The starting design was a 64-residue helical minibinder directed at a putative restriction endonuclease from the thioautotrophic gill symbiont of Bathymodiolus azoricus.

Target sequence: MSTAQGNMADIVCDYGDFGLTVEVTMQGGQRQYETEGEPVTRHLAKVKRETDKPAYCFFIAPNINEACIAYFYGLHKINISYYGGKSTIVPLPLSIFLKNG

Starting design: QEAAFFVIAAAAASGGSPVSSFLSLVSKIKSSKEKLSEEEKRELRRILEGDVVEEIFKFVFDSQ

Computed backbone of the complex, before any changes:
């Protein structure tokens, strides 16, 4: 199975007691939410299911559309059994990595 | 955007270490090819499960 088919996150980190997915996109504007929101969430849920551990996600893009911020914030607050409970997907503008790294 | 990030990071460092610690850990993930010490992993998980995540959302929303 290939990650190029979109059924896995760009990067999956195994930190022993928990997992971390990292999703990177150059998408902006309204299409960011429409094309990335649900797939990013589904990829995180897959890691939680497959490892039976808590997991979290970093969503990295040049800018983070406010619809994405609102969507991910809602998922952080609300248990959704389909996604294994609450989903923590932290929006990170790309400049954080360039500035701090 | 970068100037706003510095101002908020500096304010967080002087008024609240969890946001500053988080940004340092994110930077380490990038630079160390995702390797963290056991203490850093515990701190990362603590931050991601805690109230600091809401501050991170607010920071990102306000910085754009």
């Amino acid at each position: 199975m290939s990650t190029a088919q979109g059924n896995m996150a760009d990067i999956v980190c195994d930190y022993g007691d928990f997992g971390l997915t990292v999703e990177v996109t150059m998408q902006g504007g309204q299409r960011q939410y429409e094309t990335e929101g649900e797939p990013v969430t589904r990829h995180l849920a897959k890691v939680k299911r497959e490892t039976d551990k808590p997991a979290y996600c970093f969503f990295i893009a040049p800018n983070i559309n406010e619809a994405c911020i609102a969507y991910f914030y809602g998922l952080h607050k609300i248990n959704i059994s389909y996604y294994g409970g609450k989903s923590t997907i932290v929006p990170l503008p790309l400049s954080i990595f360039l500035k701090n790294g | 955007q970068e100037a706003a990030f510095f101002v908020i990071a500096a304010a967080a460092a002087s008024g609240g270490s969890p946001v500053s610690s988080f940004l340092s850990l994110v930077s380490k993930i990038k630079s160390s090819k995702e390797k963290l010490s056991e203490e850093e992993k515990r701190e990362l998980r603590r931050i991601l499960e805690g109230d600091v995540v809401e501050e991170i959302f607010k920071f990102v929303f306000d910085s754009q």

The binder lay across a largely hydrophobic surface. Its second helix set F22 and V26 against target F58 and L92, while the following loop and third helix met target Y15, F18 and Y56. Its fourth helix placed F57 against a target helix and formed a salt bridge from E54 to target K77. All structures and binding outcomes described here were computed, not measured.

## Design 1: Q1I, V26I and F57Q

Binder Q1 had no stable contact, V26 touched target F58, L92 and F97, and F57 sat among target I69, F72, Y73, H76 and P91. Binding with the three replacements was predicted to worsen, and the starting sequence remained the working design. No reliable pose emerged. A polar amide probably suited the nonpolar surroundings of position 57 poorly, although its effect was not isolated.

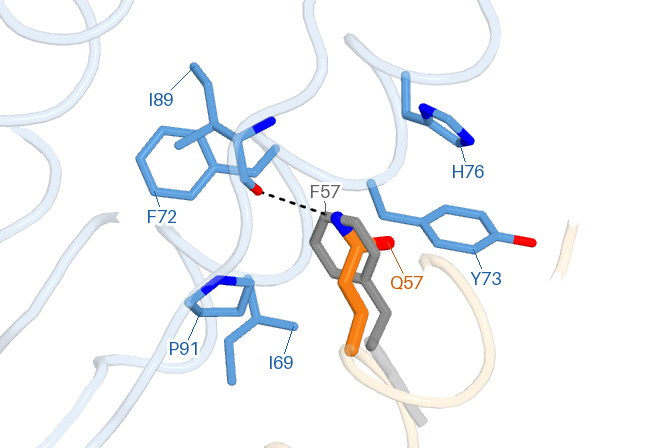
F57Q beside target I69, F72, Y73, H76 and P91, with the old side chain gray, the new one orange and target residues blue. Throughout, dashed lines are the polar contacts of just the one model drawn; the description keeps to bonds found in a majority of the models.

## Design 2: L48T and F57M

L48, in the binder's third helix, rested on target Y56, and F57 occupied its aromatic niche. Compared with the working design, this pair produced looser predicted binding and was dropped. The binder could not be placed with confidence. Methionine is hydrophobic but lacks a flat ring, and threonine is shorter and more polar than leucine, so either may have cost packing.

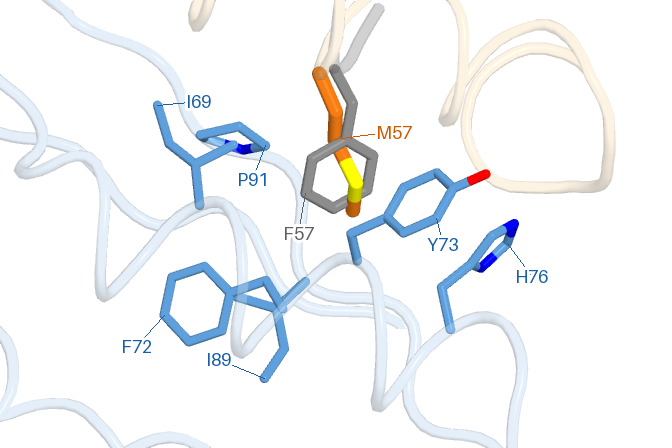
F57M among target I69, F72, Y73, H76 and P91.

## Design 3: F6Y

F6, in the binder's first helix, only grazed target K99. Predicted affinity after F6Y stood about level with that of the working design, which was retained. The tyrosine found no lasting partner. The pose shifted, bringing binder F5 onto target I11 and I60 and taking L23 off target I96, so gains and losses may have cancelled.

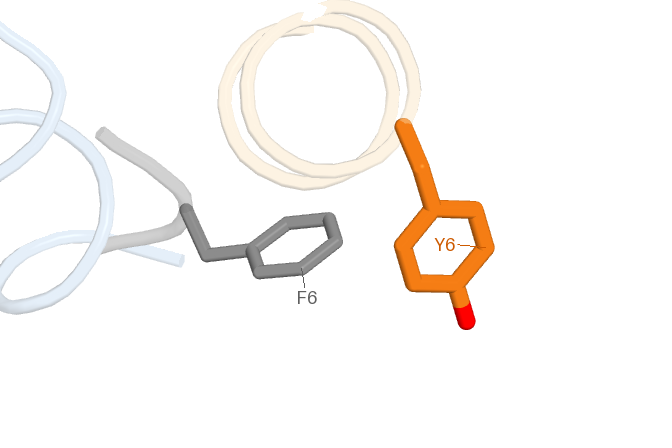
F6Y, with the old binder laid onto the new pose and no target residue near enough to draw.

## Design 4: F57W

Only binder F57 changed, the ring that lay against target I69, F72, Y73, H76 and P91. Recognition of the target was predicted to deteriorate with F57W, and it was not kept. There was no dependable pose. Since tryptophan is also aromatic, the site apparently required a ring of phenylalanine's particular size and shape.

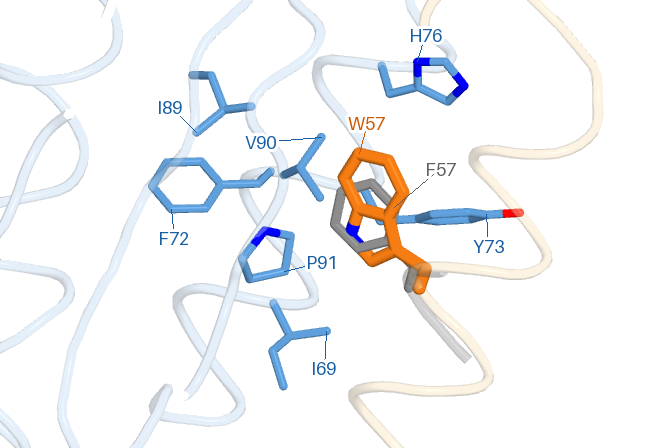
F57W among target I69, F72, Y73, H76, V90 and P91.

## Design 5: I56R and V60L

In the binder's fourth helix, I56 brushed target V90, and V60 lay on target P91 and P93. The modelled interface after these replacements was plausibly as stable as before, and the working design stood. Binder L60 added a contact with target I69, while R56 only skimmed the target. The pose moved, carrying binder F22 from its usual partners to target V24 and M26, apparently an even exchange.

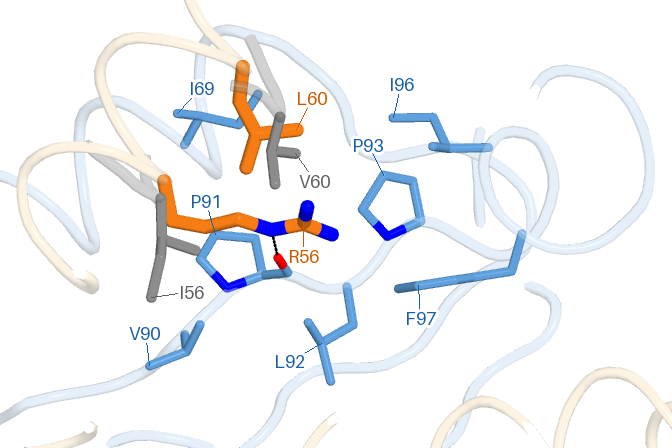
V60L and I56R near target I69, V90, P91, L92 and P93.

## Design 6: I29V, R45K and F59Y

Binder I29 touched target F58, R45 lay on target F18, and F59 was at the edge of target I96. Binding with these replacements was predicted to improve, and all three entered the working design.

In a shifted pose, V29 reached target L20 as well as F58, K45 stayed on target F18, and Y59 settled against target I96. Binder K30 also met target I60, while V53 and I56 gained target V90. These conservative changes may have seated the helices more closely, but none could be credited alone.

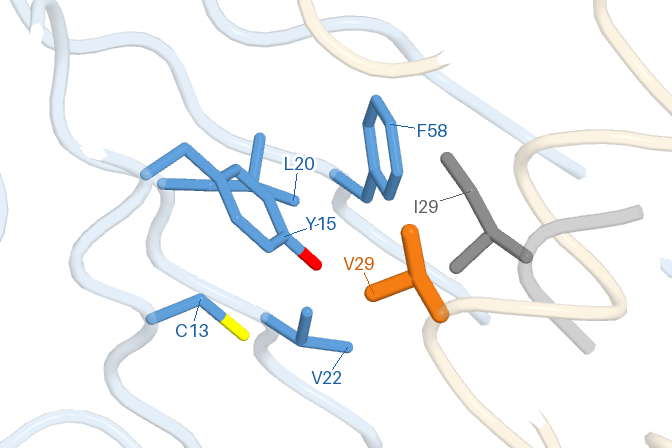
I29V beside target Y15, L20, V22 and F58.

## Design 7: K33P

K33, in the loop after the binder's second helix, had no persistent target contact. Compared with the working design, K33P produced much tighter predicted binding and was carried forward.

The proline lay against target I11 and formed a backbone hydrogen bond to target Y15. Binder L44 gained target F58, and Y59 hydrogen-bonded to target K99. Proline restricts backbone rotation, so it probably held the loop in a shape that matched the target while supplying a small nonpolar surface.

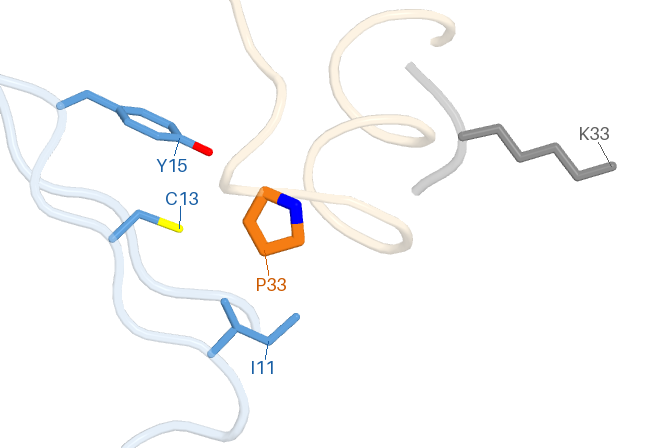
K33P near target I11, C13 and Y15, with the old binder laid onto the new pose.

## Design 8: K45W, E49L and F57L

Binder K45 touched target D17 and F18, E49 now barely reached target Y56, and F57 held its original site. Predicted affinity after these replacements stood far below that of the working design, and they were discarded. No trustworthy pose was found. Leucine may have filled the phenylalanine site poorly, though the loss of two charged side chains could also have mattered.

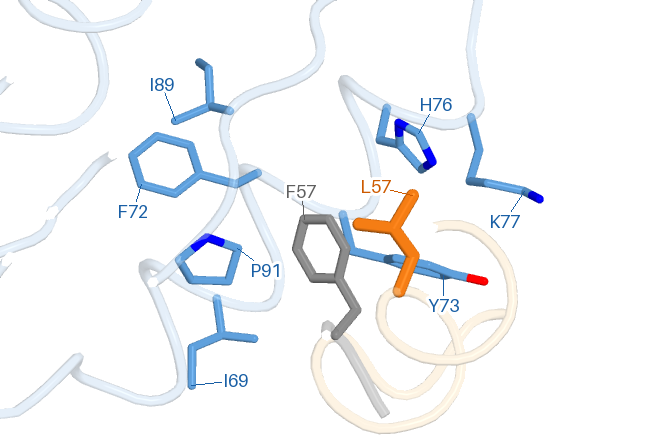
F57L among target I69, F72, Y73, H76 and P91, with the variant laid onto the earlier pose.

## Design 9: F22H

F22, in the binder's second helix, rested on target F58 and V90. With F22H, recognition was expected to deteriorate sharply, so phenylalanine stayed. Histidine made no stable contact, and binder L23 lost target F97. The smaller, polar ring probably could not cover this hydrophobic patch.

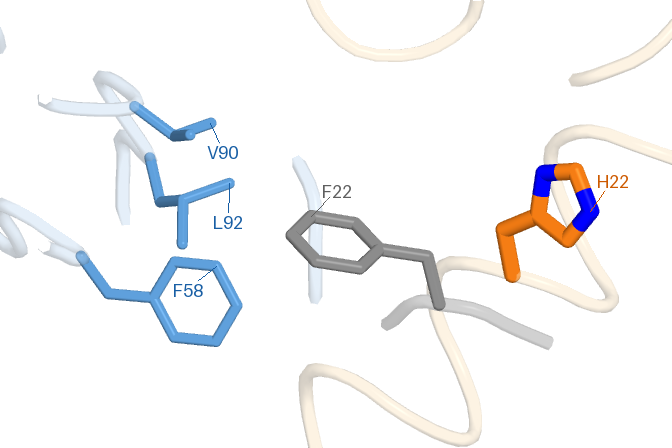
F22H beside target F58, V90 and L92.

## Design 10: E2D

E2, near the binder's amino terminus, had no regular partner on the target. The modelled interface after E2D was plausibly as stable as before, and the replacement was not adopted. Aspartate likewise stayed clear of the target. The hydrogen bond from binder Y59 to target K99 disappeared, suggesting that it contributed little.

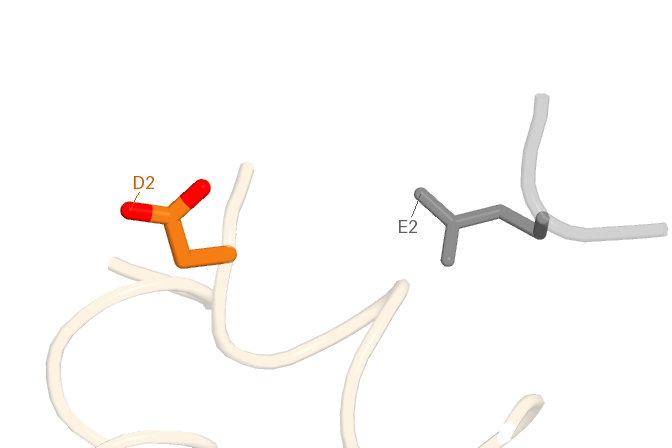
E2D, with the old binder laid onto the new pose and no target residue within drawing range.

## Design 11: K30L, V53A and Q64I

Binder K30 touched target I60, V53 lay against target H76, T88 and V90, and the terminal Q64 met target I69. Binding with this set was predicted to worsen greatly, leaving the working design unchanged.

Binder L30 kept target I60, and binder I64 touched target E66 and I69, but A53 scarcely reached target H76. Binder L23 and V26 also lost contacts with target I96 and F97, respectively. Removing valine's two methyl groups was a plausible cause, though it was not tested separately.

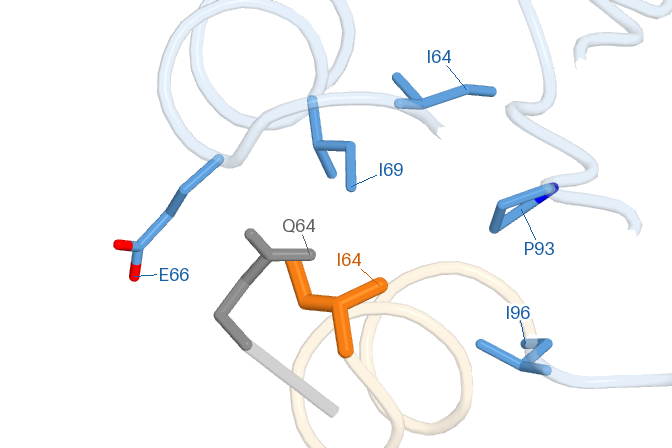
Q64I near target I64, E66, I69 and P93.

## Design 12: V26F and K30D

Binder V26 sat against target F58, L92 and F97, with K30 one turn away on target I60. Relative to the working design, the pair produced much looser predicted binding and was set aside.

F26 kept the valine's partners and added target I60, whereas D30 made no lasting contact and binder L44 left target F58. The large ring may have crowded the interface, or the short, charged aspartate may have been a poor substitute for lysine's long aliphatic stem.

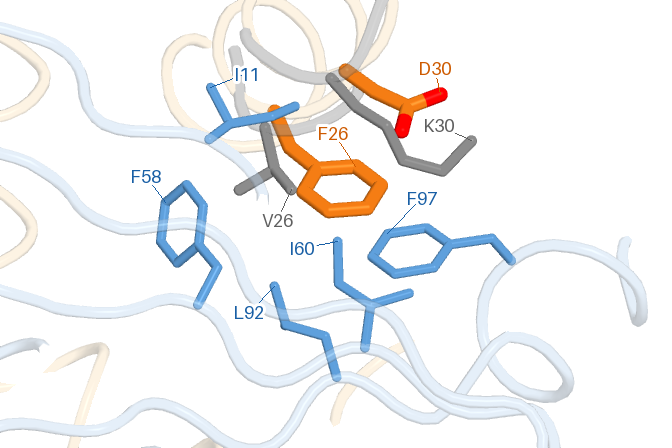
V26F and K30D near target I11, F58, I60, L92 and F97.

## Design 13: F5E and F6Y

Neither of these phenylalanines in the binder's first helix was in steady contact with the target. Predicted affinity after both replacements stood roughly level with that of the working design, which was kept. E5 and Y6 found no stable partners either, which probably explained the tolerance of even a new charge.

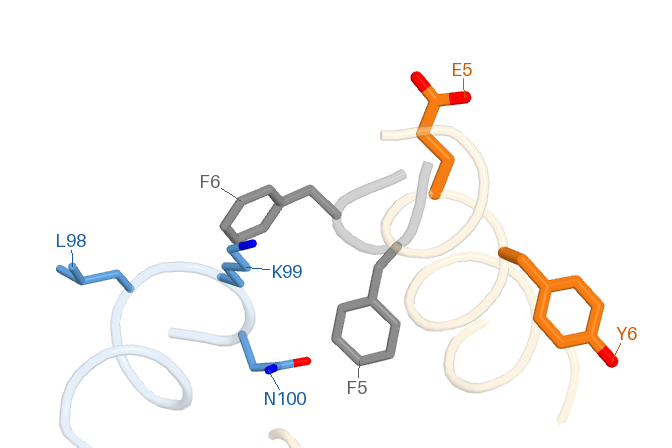
F5E and F6Y near target L98, K99 and N100.

## Design 14: F22Y

This replacement added a hydroxyl to binder F22, which lay on target F58 and V90. Recognition was predicted to deteriorate markedly, and F22Y was rejected. Tyrosine retained target F58 but exchanged V90 for L92, too modest a change to explain the loss. Together with F22H, the result suggested that this site disfavored polar groups on the ring.

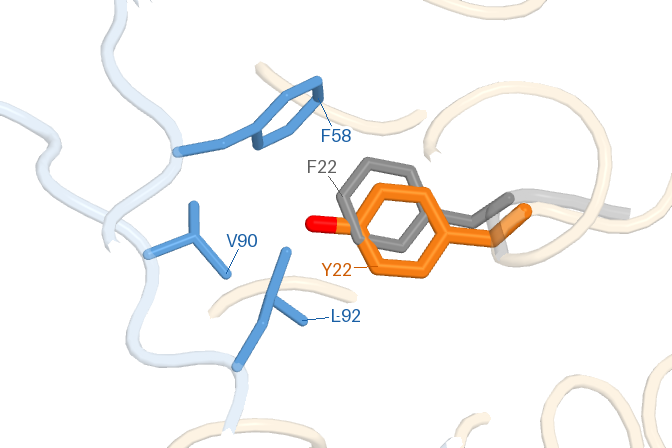
F22Y beside target F58, V90 and L92.

## Design 15: V19I and K30L

In the binder's second helix, V19 just reached target N100, and K30 rested on target I60. The modelled interface after these replacements was plausibly more stable, and both joined the working design.

I19 lay against target I96, and L30 kept target I60, although the hydrogen bond from binder Y59 to target K99 was lost. Both new side chains offered nonpolar surface to target isoleucines, a likely source of the gain, though their shares were unknown. K30L had also appeared in design 11, where its companions now seemed the likelier cause of the loss.

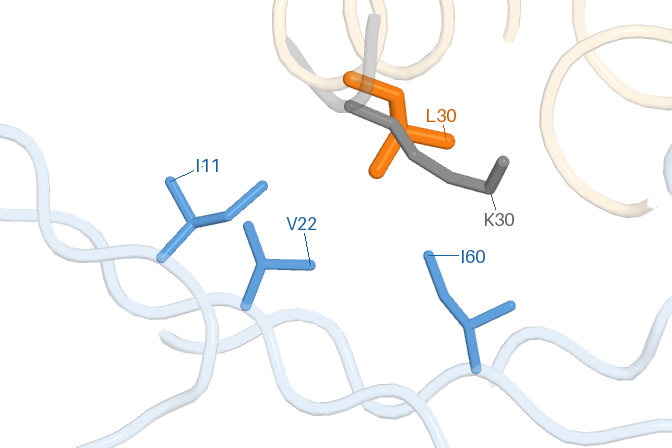
K30L near target I11, V22 and I60.

## Design 16: A12K and F61A

Binder A12 grazed target N100, while F61, late in the fourth helix, covered target I69, A70 and Y73. Binding with these replacements was predicted to hold, and the working design was retained. K12 had no stable contact, and A61 only brushed target I69. Binder F57 lost target I69, but V60 gained target I64, perhaps in compensation. Despite its several contacts, the F61 ring appeared dispensable.

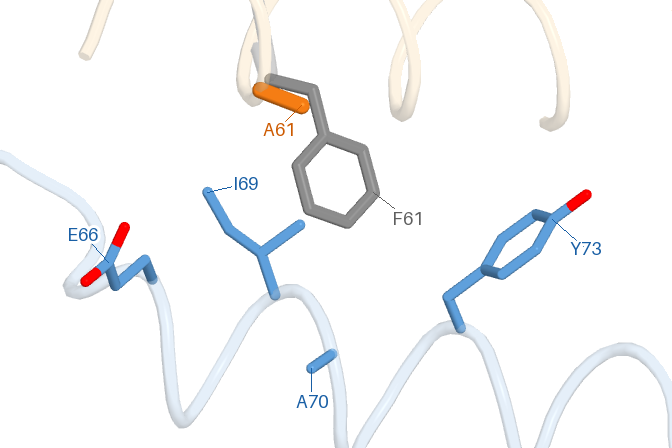
F61A beside target E66, I69, A70 and Y73.

## Design 17: F5E, K45R and F61K

Binder F5 had no steady partner, K45 touched target D17 and F18, and F61 lay on target I69, A70 and Y73. Compared with the working design, these replacements produced roughly equivalent predicted binding and were not carried forward. E5 remained free, R45 kept only target F18, and K61 barely met target I69. Binder F57 and V60 adjusted as in design 16, again suggesting that position 61 was peripheral.

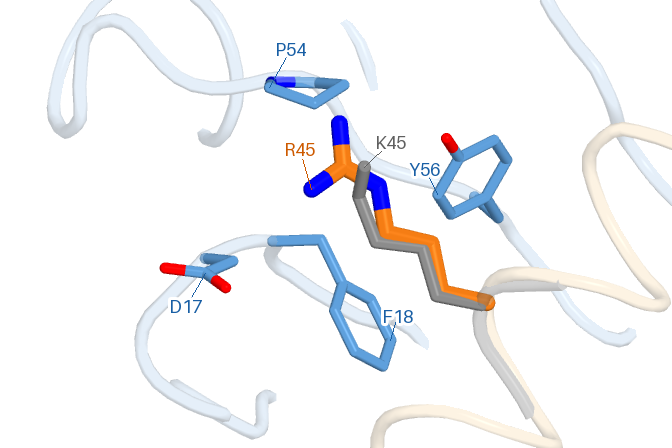
K45R near target D17, F18, P54 and Y56.

## What the target asked of a binder

The best design overall was design 15, which carried V19I, I29V, K30L, K33P, R45K and F59Y. It had a confidently modelled interface and was predicted to bind far better than the starting design.

Final sequence: QEAAFFVIAAAAASGGSPISSFLSLVSKVLSSPEKLSEEEKRELKRILEGDVVEEIFKYVFDSQ

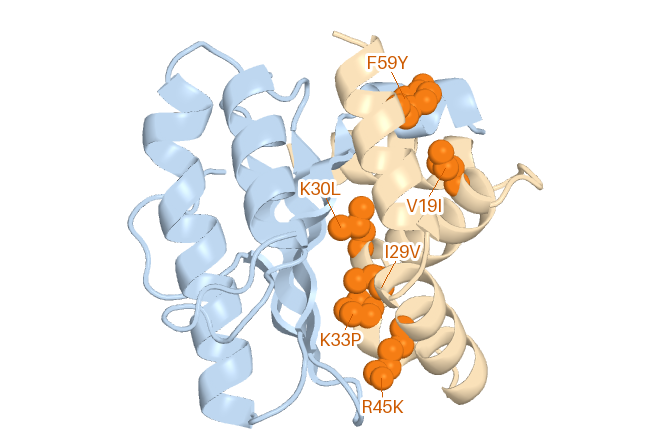
The final complex, with the target pale blue, the binder pale orange and side chains that differ from the start shown as orange spheres.

The predictions favored two phenylalanine anchors on the binder: F22 against target F58, V90 and L92, and F57 among target I69, F72, Y73, H76 and P91. They also favored proline at binder position 33, next to target Y15, which gave the largest gain traceable to one replacement.

Around these, the preferred design used aliphatic side chains: I19 on target I96, V26 and V29 on target F58, L30 on target I60, and V53 on target H76, T88 and V90. The evidence for these came from combined replacements. The salt bridge from binder E54 to target K77 was present at both start and finish, but was never tested. Binder positions 2, 5, 6, 12 and 61 tolerated the changes tried.

The predictions argued most clearly against polar rings at binder position 22 and tryptophan at 57, and every other design that replaced F57 also fared worse. Less certainly, they discouraged shrinking V53 or pairing a bulky residue at 26 with an acidic one at 30.